A tryptophan sits on a strand of our target, a bacterial acetyltransferase, in a site that mixes hydrophobic and charged side chains. Facing it is a helical minibinder of 88 residues, whose variants we compare round by round. Every structure and effect here comes from a computer's prediction of the interface, not from measurement.

Here is the target: MIVIRPARPDEVDALAHIGLAAWRKGIKPLVPAEIALAIEKDNPFVPFLRQIGSSIVVAEIEGQAGGIGACEHADDTISDIWVAPPFEGRGAGSALIRALEAQVLDRGYSEARIEVAAANERALELYGRLGYRPLWRKVVLDPVLRTDLEKIGLVRRLSAA

Here is the starting binder: SDEGLTPEEKVAYLKARLKFVLKEGKEYLAAAIEQGAYETDIKALEGNLKFTEEYLANPENYKDPKMVAEGKLVIQKIKWAILKAKAN

A model of the two together, with the target as the first chain:
Amino acid sequence: MIVIRPARPDEVDALAHIGLAAWRKGIKPLVPAEIALAIEKDNPFVPFLRQIGSSIVVAEIEGQAGGIGACEHADDTISDIWVAPPFEGRGAGSALIRALEAQVLDRGYSEARIEVAAANERALELYGRLGYRPLWRKVVLDPVLRTDLEKIGLVRRLSAA
Amino acid sequence: SDEGLTPEEKVAYLKARLKFVLKEGKEYLAAAIEQGAYETDIKALEGNLKFTEEYLANPENYKDPKMVAEGKLVIQKIKWAILKAKAN
């Protein structure tokens, strides 16, 4: 019931709302209120989606767009997986990752990479099930949250030709 | 949105937003460097902040519709960087 497809130009506003809904749940509580309001008022997903265009992948769940994904720098790194809260837990994230891996392979890379906060146990479990393995770890103090933040770089070898 | 604003008010609004994202973006850049954020994202933010400083220093920018559009775009790029700060 999950279909992955390229984004279409006439969907930018709808897909931007999906991205913002996901951001609102996961990230908005962690940013200063004034900048969070500026993000809500003029959604920066819109220019991001326009810039990436048809390389954005869309996850449709039962015919409804519920997730988006991208390699923002057109390299080996999957930089963006955004699933709106009503569509979480239905396999949209893994489907988006597999579609982006195909793009990474098509660009000539033999490995795909993902960065994740170590505290994001749900994402770590998902990436592990998908065959991602730790490549590096880095611990920094987050001066906004005033706490240690551990980041993990993950890697997966793609199919050899 | 700046709809309904006079030309002078539109300039003041754009300038205020540029100053705001410059301040917030500089604070985030320091945090991103300490966090070991993705090097391409750090370089992009540094470039956008430098562009914003130079933009604010040149009052002729507000008279050129292309430069007004560039000012609005850099605001969005800096907001995008901050939005991504806590992603994953």

We begin with W80I. The binder's tryptophan, on helix 4, rests against the target's P44, F45, F48 and E72, and hydrogen bonds to E72. The prediction places W80I far below the starting design. No reliable bound arrangement emerges, probably because isoleucine cannot cover the surface that the broad ring does. We keep tryptophan.

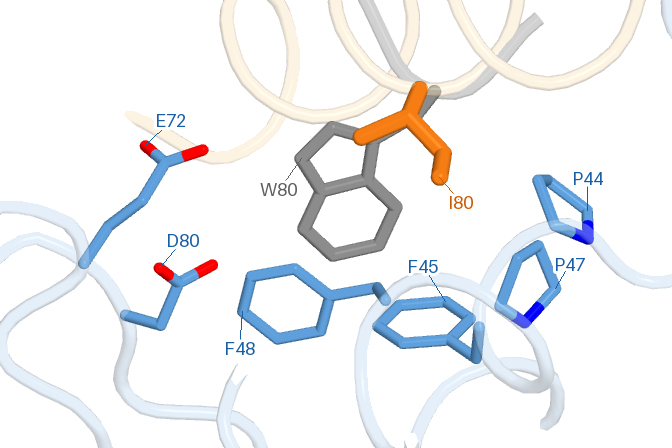
W80I is shown with the old side chain gray, the new one orange, and target residues including P44, F45, F48 and E72 blue. Throughout, dashed lines are the polar contacts of just the one model drawn; the discussion ignores those that don't recur across predictions.

Round two is A87M, in the binder's tail, where alanine touches the target's strand tryptophan, W82. This binder is predicted to bind far more weakly than the starting design. It cannot be placed with confidence, perhaps because methionine needs more room than there is. Alanine stays.

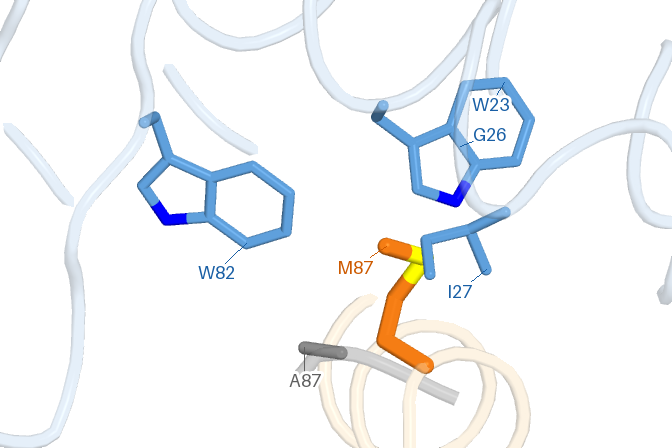
A87M is laid onto the earlier design's pose, near target W23, I27 and W82.

Next comes E27R, on helix 1, where the glutamate has no lasting contact with the target. The variant looks like a better binder in the prediction, so we carry it forward. Arginine hydrogen bonds to the backbone of target P143 and leans on V144. Its longer reach probably lets it engage this target loop.

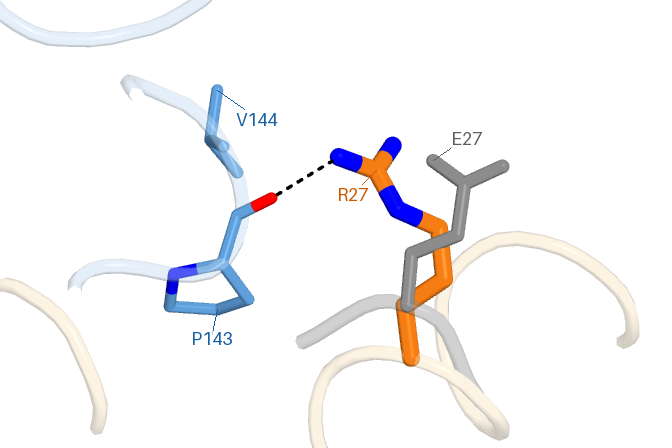
E27R appears beside target P143 and V144.

Round four is E34K, also on helix 1, where the glutamate only grazes the target's V140 and L141. As far as predicted binding goes, the edit is detrimental, and we leave it behind. Lysine finds no steady partner, and the binder's E24 and Y28 lose touch with target I35. Reversing the charge may shift how the helix sits.

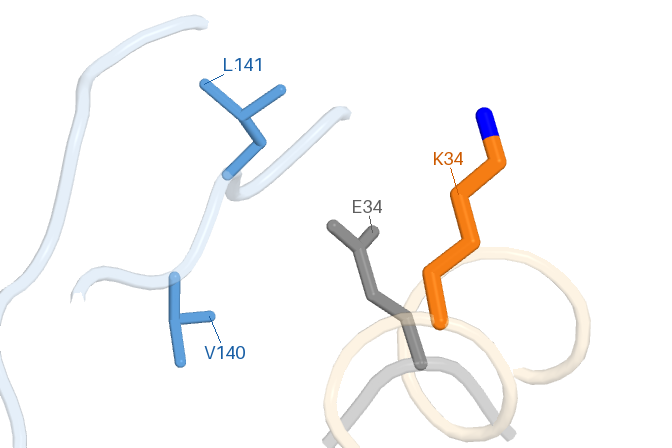
E34K appears with target V140 and L141.

Now consider K86A. This lysine in the binder's tail touches target V31 and forms a salt bridge with target D142. Think of K86A as a predicted upgrade, which we keep. Alanine nestles against the target's V144 and L145, while binder Q35 gains a hydrogen bond to the backbone of target L141. A close fit to this loop may be worth more than the salt bridge.

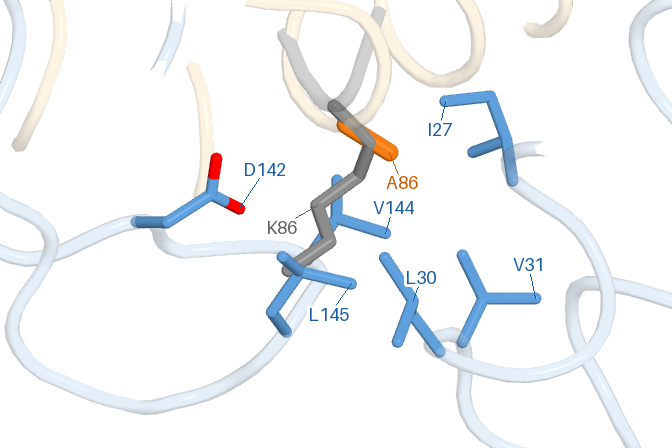
K86A is shown among target V31, D142, V144 and L145.

Round six is L83Q, on helix 4, where leucine sits among the target's W23, I39, F45 and W82. The calculation puts it below the best design so far, so leucine stays. Glutamine only skims this pocket, and the binder's Q76 and K79 lose hydrogen bonds to target D42. A polar amide is probably a poor match for such oily surroundings.

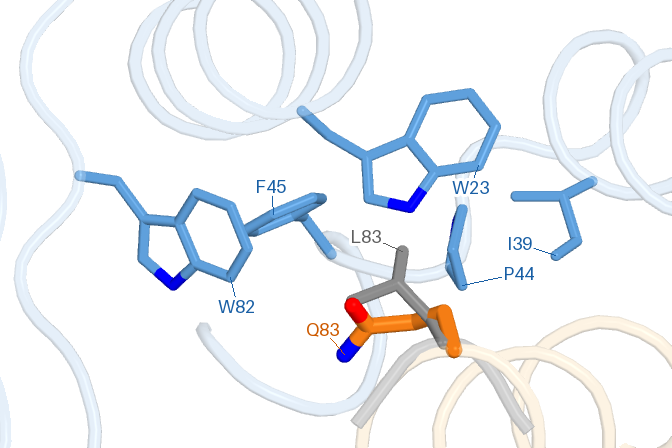
L83Q is shown with target W23, I39, P44, F45 and W82.

L83Y replaces the same leucine, with the same four target neighbours. This binder is expected to bind far more weakly than the best design so far, and we drop it. There is no trustworthy complex to inspect, but a rigid ring tipped with a hydroxyl may simply not fit.

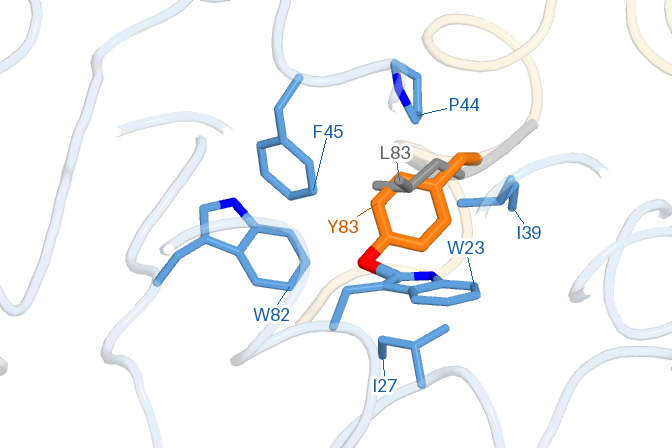
L83Y is shown near target W23, I27, I39, F45 and W82.

With L83F, phenylalanine takes the leucine's place in that hydrophobic pocket. In the prediction it looks like a far worse binder, and we again keep leucine. It too yields no dependable placement. Since phenylalanine has no hydroxyl, the ring's bulk or shape is the likelier problem in both variants.

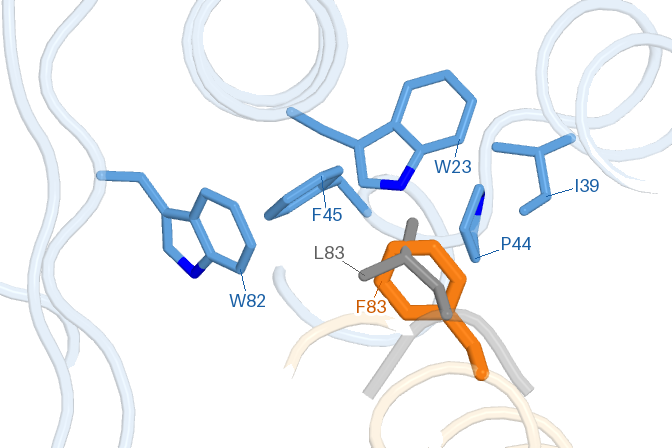
L83F appears with target W23, I39, P44, F45 and W82.

Round nine is Y28V, on helix 1, where tyrosine lies against target P143. For predicted binding, the edit is strongly beneficial, and it joins the best design so far. Valine only brushes the target's P143 and V144, while binder A87 leaves target W82 and makes a backbone hydrogen bond to target D142. Removing bulk may let the binder settle against the loop, though valine's own contacts do not explain so large a gain.

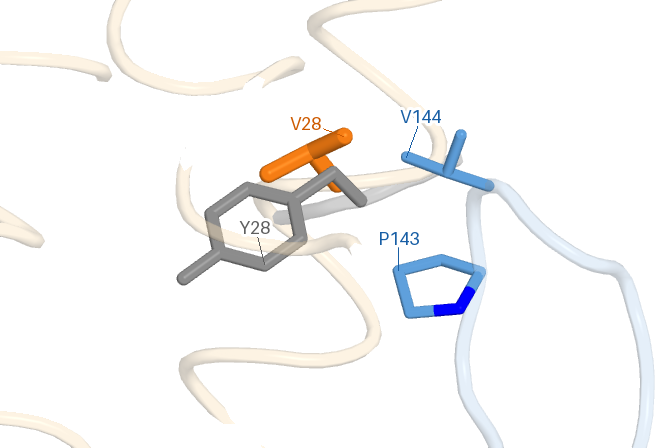
Y28V appears beside target P143 and V144.

Next is L83M, back at the leucine that touches the target's W23, I39, F45 and W82. Think of this as a neutral edit for predicted binding, so leucine remains. Methionine keeps the first three contacts and trades W82 for P44. A flexible, nonpolar chain apparently suits the pocket where an amide or a ring does not.

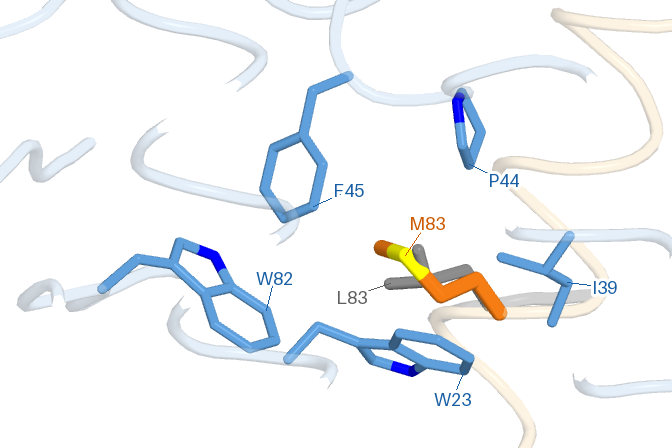
L83M is shown among target W23, I39, P44, F45 and W82.

Round eleven is W80Y. The binder's tryptophan here covers the target's P44, F45 and F48 and hydrogen bonds to its E72. The prediction ranks W80Y below the best design so far, and we retain tryptophan. Tyrosine keeps the three hydrophobic partners but hydrogen bonds to target D80 instead. The loss is milder than with isoleucine, suggesting that a smaller aromatic ring does part of the job.

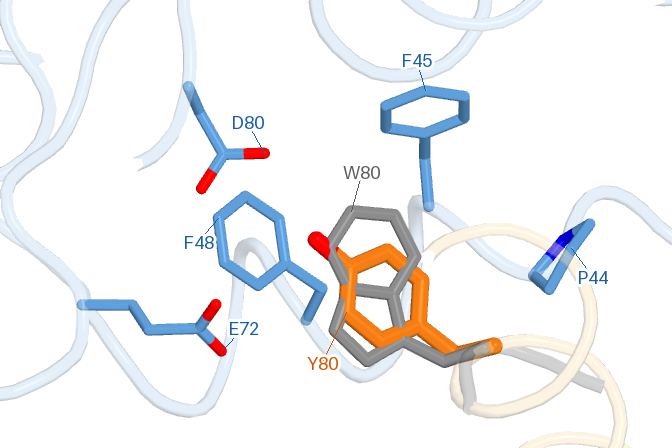
W80Y appears with target P44, F45, F48, E72 and D80.

We turn to I82M, on helix 4, where isoleucine lightly touches the target's I35 and V144. This binder is predicted to bind about as strongly as the best design so far, and is not adopted. Methionine grazes the same residues and target I39, so the extra length seems to buy little.

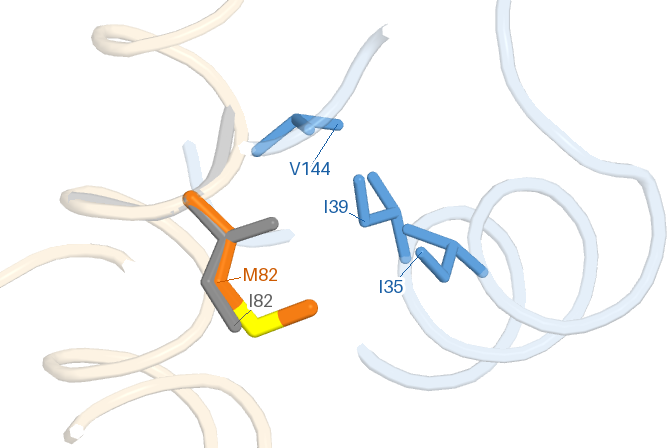
I82M is shown near target I35, I39 and V144.

Round thirteen is T40N, on helix 2, where threonine just reaches target H73. As modelled, the variant looks like neither a better nor a worse binder, and threonine stays. Asparagine has no lasting contact, and there was probably little to lose.

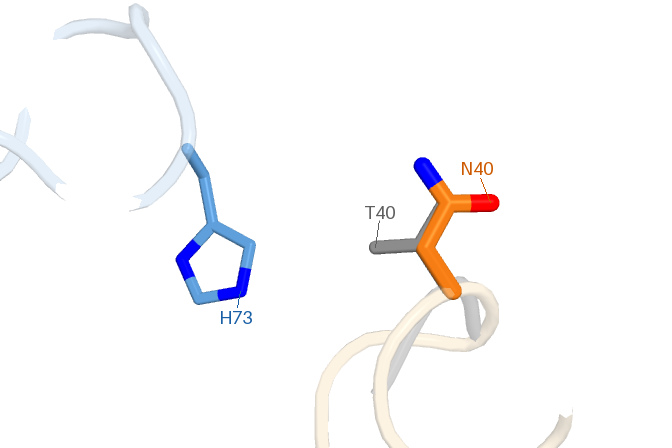
T40N appears beside target H73.

Now take K79L, on helix 4. The lysine lies along the target's A38, D42 and P44, hydrogen bonding to the backbones of the first two. As far as computed binding goes, K79L is beneficial, and we carry it forward. Leucine gives up those bonds but keeps all three neighbours and adds target I39. This patch seems to reward nonpolar packing more than a charged tip.

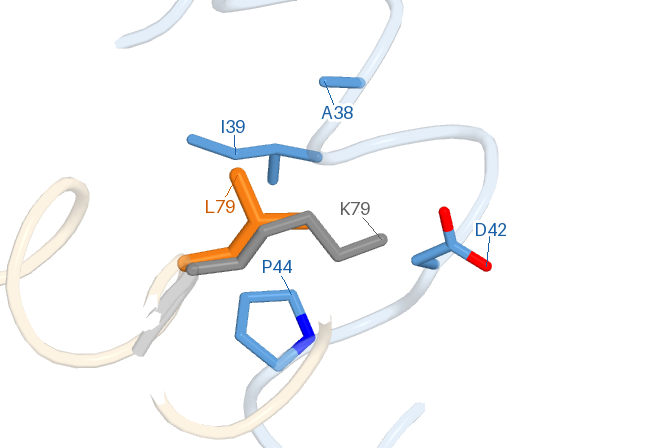
K79L is shown with target A38, I39, D42 and P44.

Round fifteen is E39K, at a helix 2 glutamate with no steady partner on the target. Think of it as neutral for predicted binding, so we keep glutamate. Lysine finds no partner either, which probably explains why the charge matters so little.

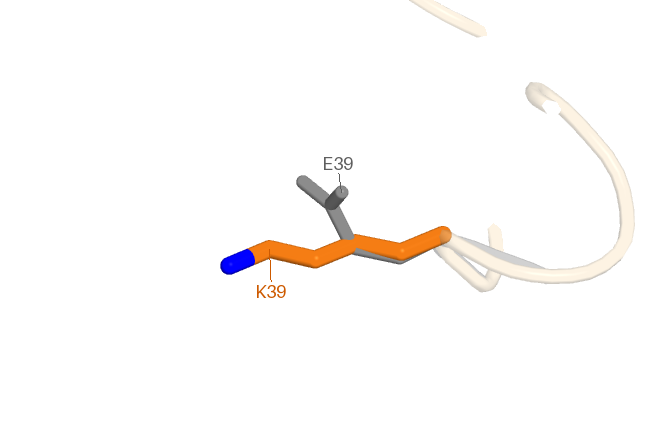
E39K is shown with no target residue close enough to draw.

With A31L we are on helix 1, where alanine touches target P143. The calculation places it level with the best design so far, and alanine stays. Leucine reaches target L141 as well as P143, a reminder that an added contact need not bring a gain.

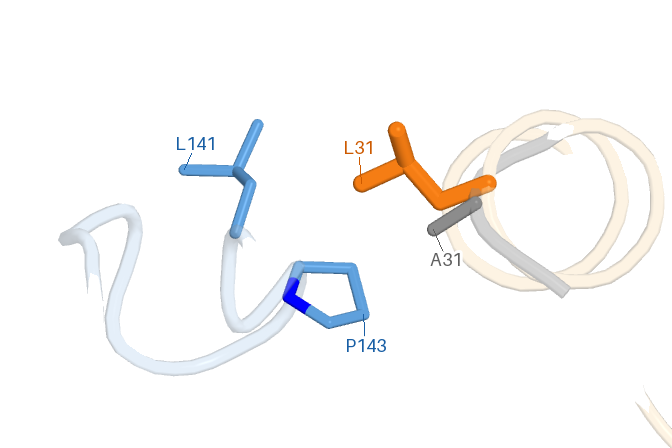
A31L appears beside target L141 and P143.

Round seventeen is I82V, at the binder isoleucine that skims the target's I35 and V144. This variant is expected to bind about as well as the best design so far, which stays unchanged. Valine makes the same glancing contacts. Together with methionine, it suggests a tolerant position at the edge of the interface.

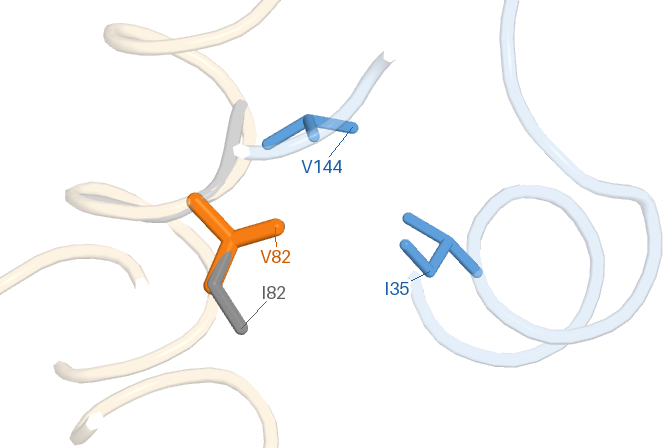
I82V is shown near target I35 and V144.

Next is F20L, on helix 1, where phenylalanine rests on the target's E34, I35 and A38. The variant looks neither better nor worse in the prediction, so phenylalanine remains. Leucine retains only target E34, suggesting that the ring's other contacts contribute little.

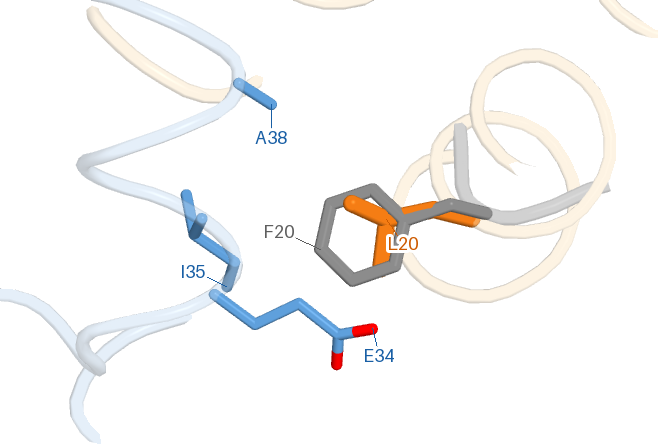
F20L appears with target E34, I35 and A38.

The best design overall is therefore E27R+Y28V+K79L+K86A. Its interface is modelled with confidence, and its predicted binding is far better than that of the start.

Here is its sequence: SDEGLTPEEKVAYLKARLKFVLKEGKRVLAAAIEQGAYETDIKALEGNLKFTEEYLANPENYKDPKMVAEGKLVIQKILWAILKAAAN

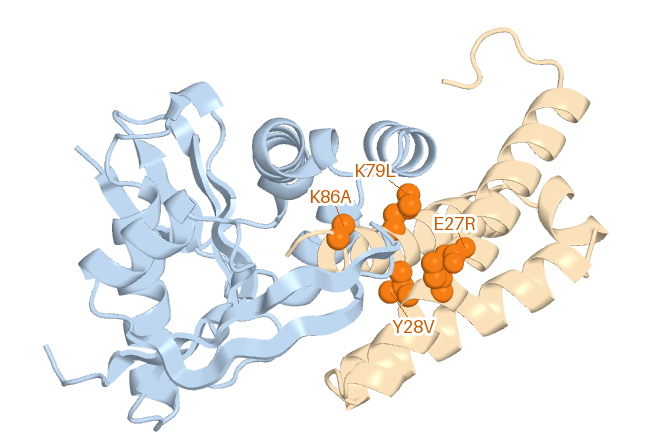
The whole final complex shows the target in pale blue and the binder in pale orange, with side chains that differ from the start as orange spheres.

So what does this target want from a binder? The predictions favor a hydrophobic face on binder helix 4. That means tryptophan at 80, covering the target's P44, F45 and F48 and bonding to its E72; leucine or methionine at 83, in the pocket by the target's W23, I39 and F45; and leucine over lysine at 79. Along the target loop from D142 to L145, they favor the reach of arginine at binder position 27, with compact side chains nearby: valine at 28 and alanine at 86.

Binder positions 20, 31, 39, 40 and 82 tolerate the edits tried. What the predictions steer us away from in the binder is isoleucine or tyrosine at 80, glutamine or an aromatic ring at 83, methionine at 87, and lysine at 34.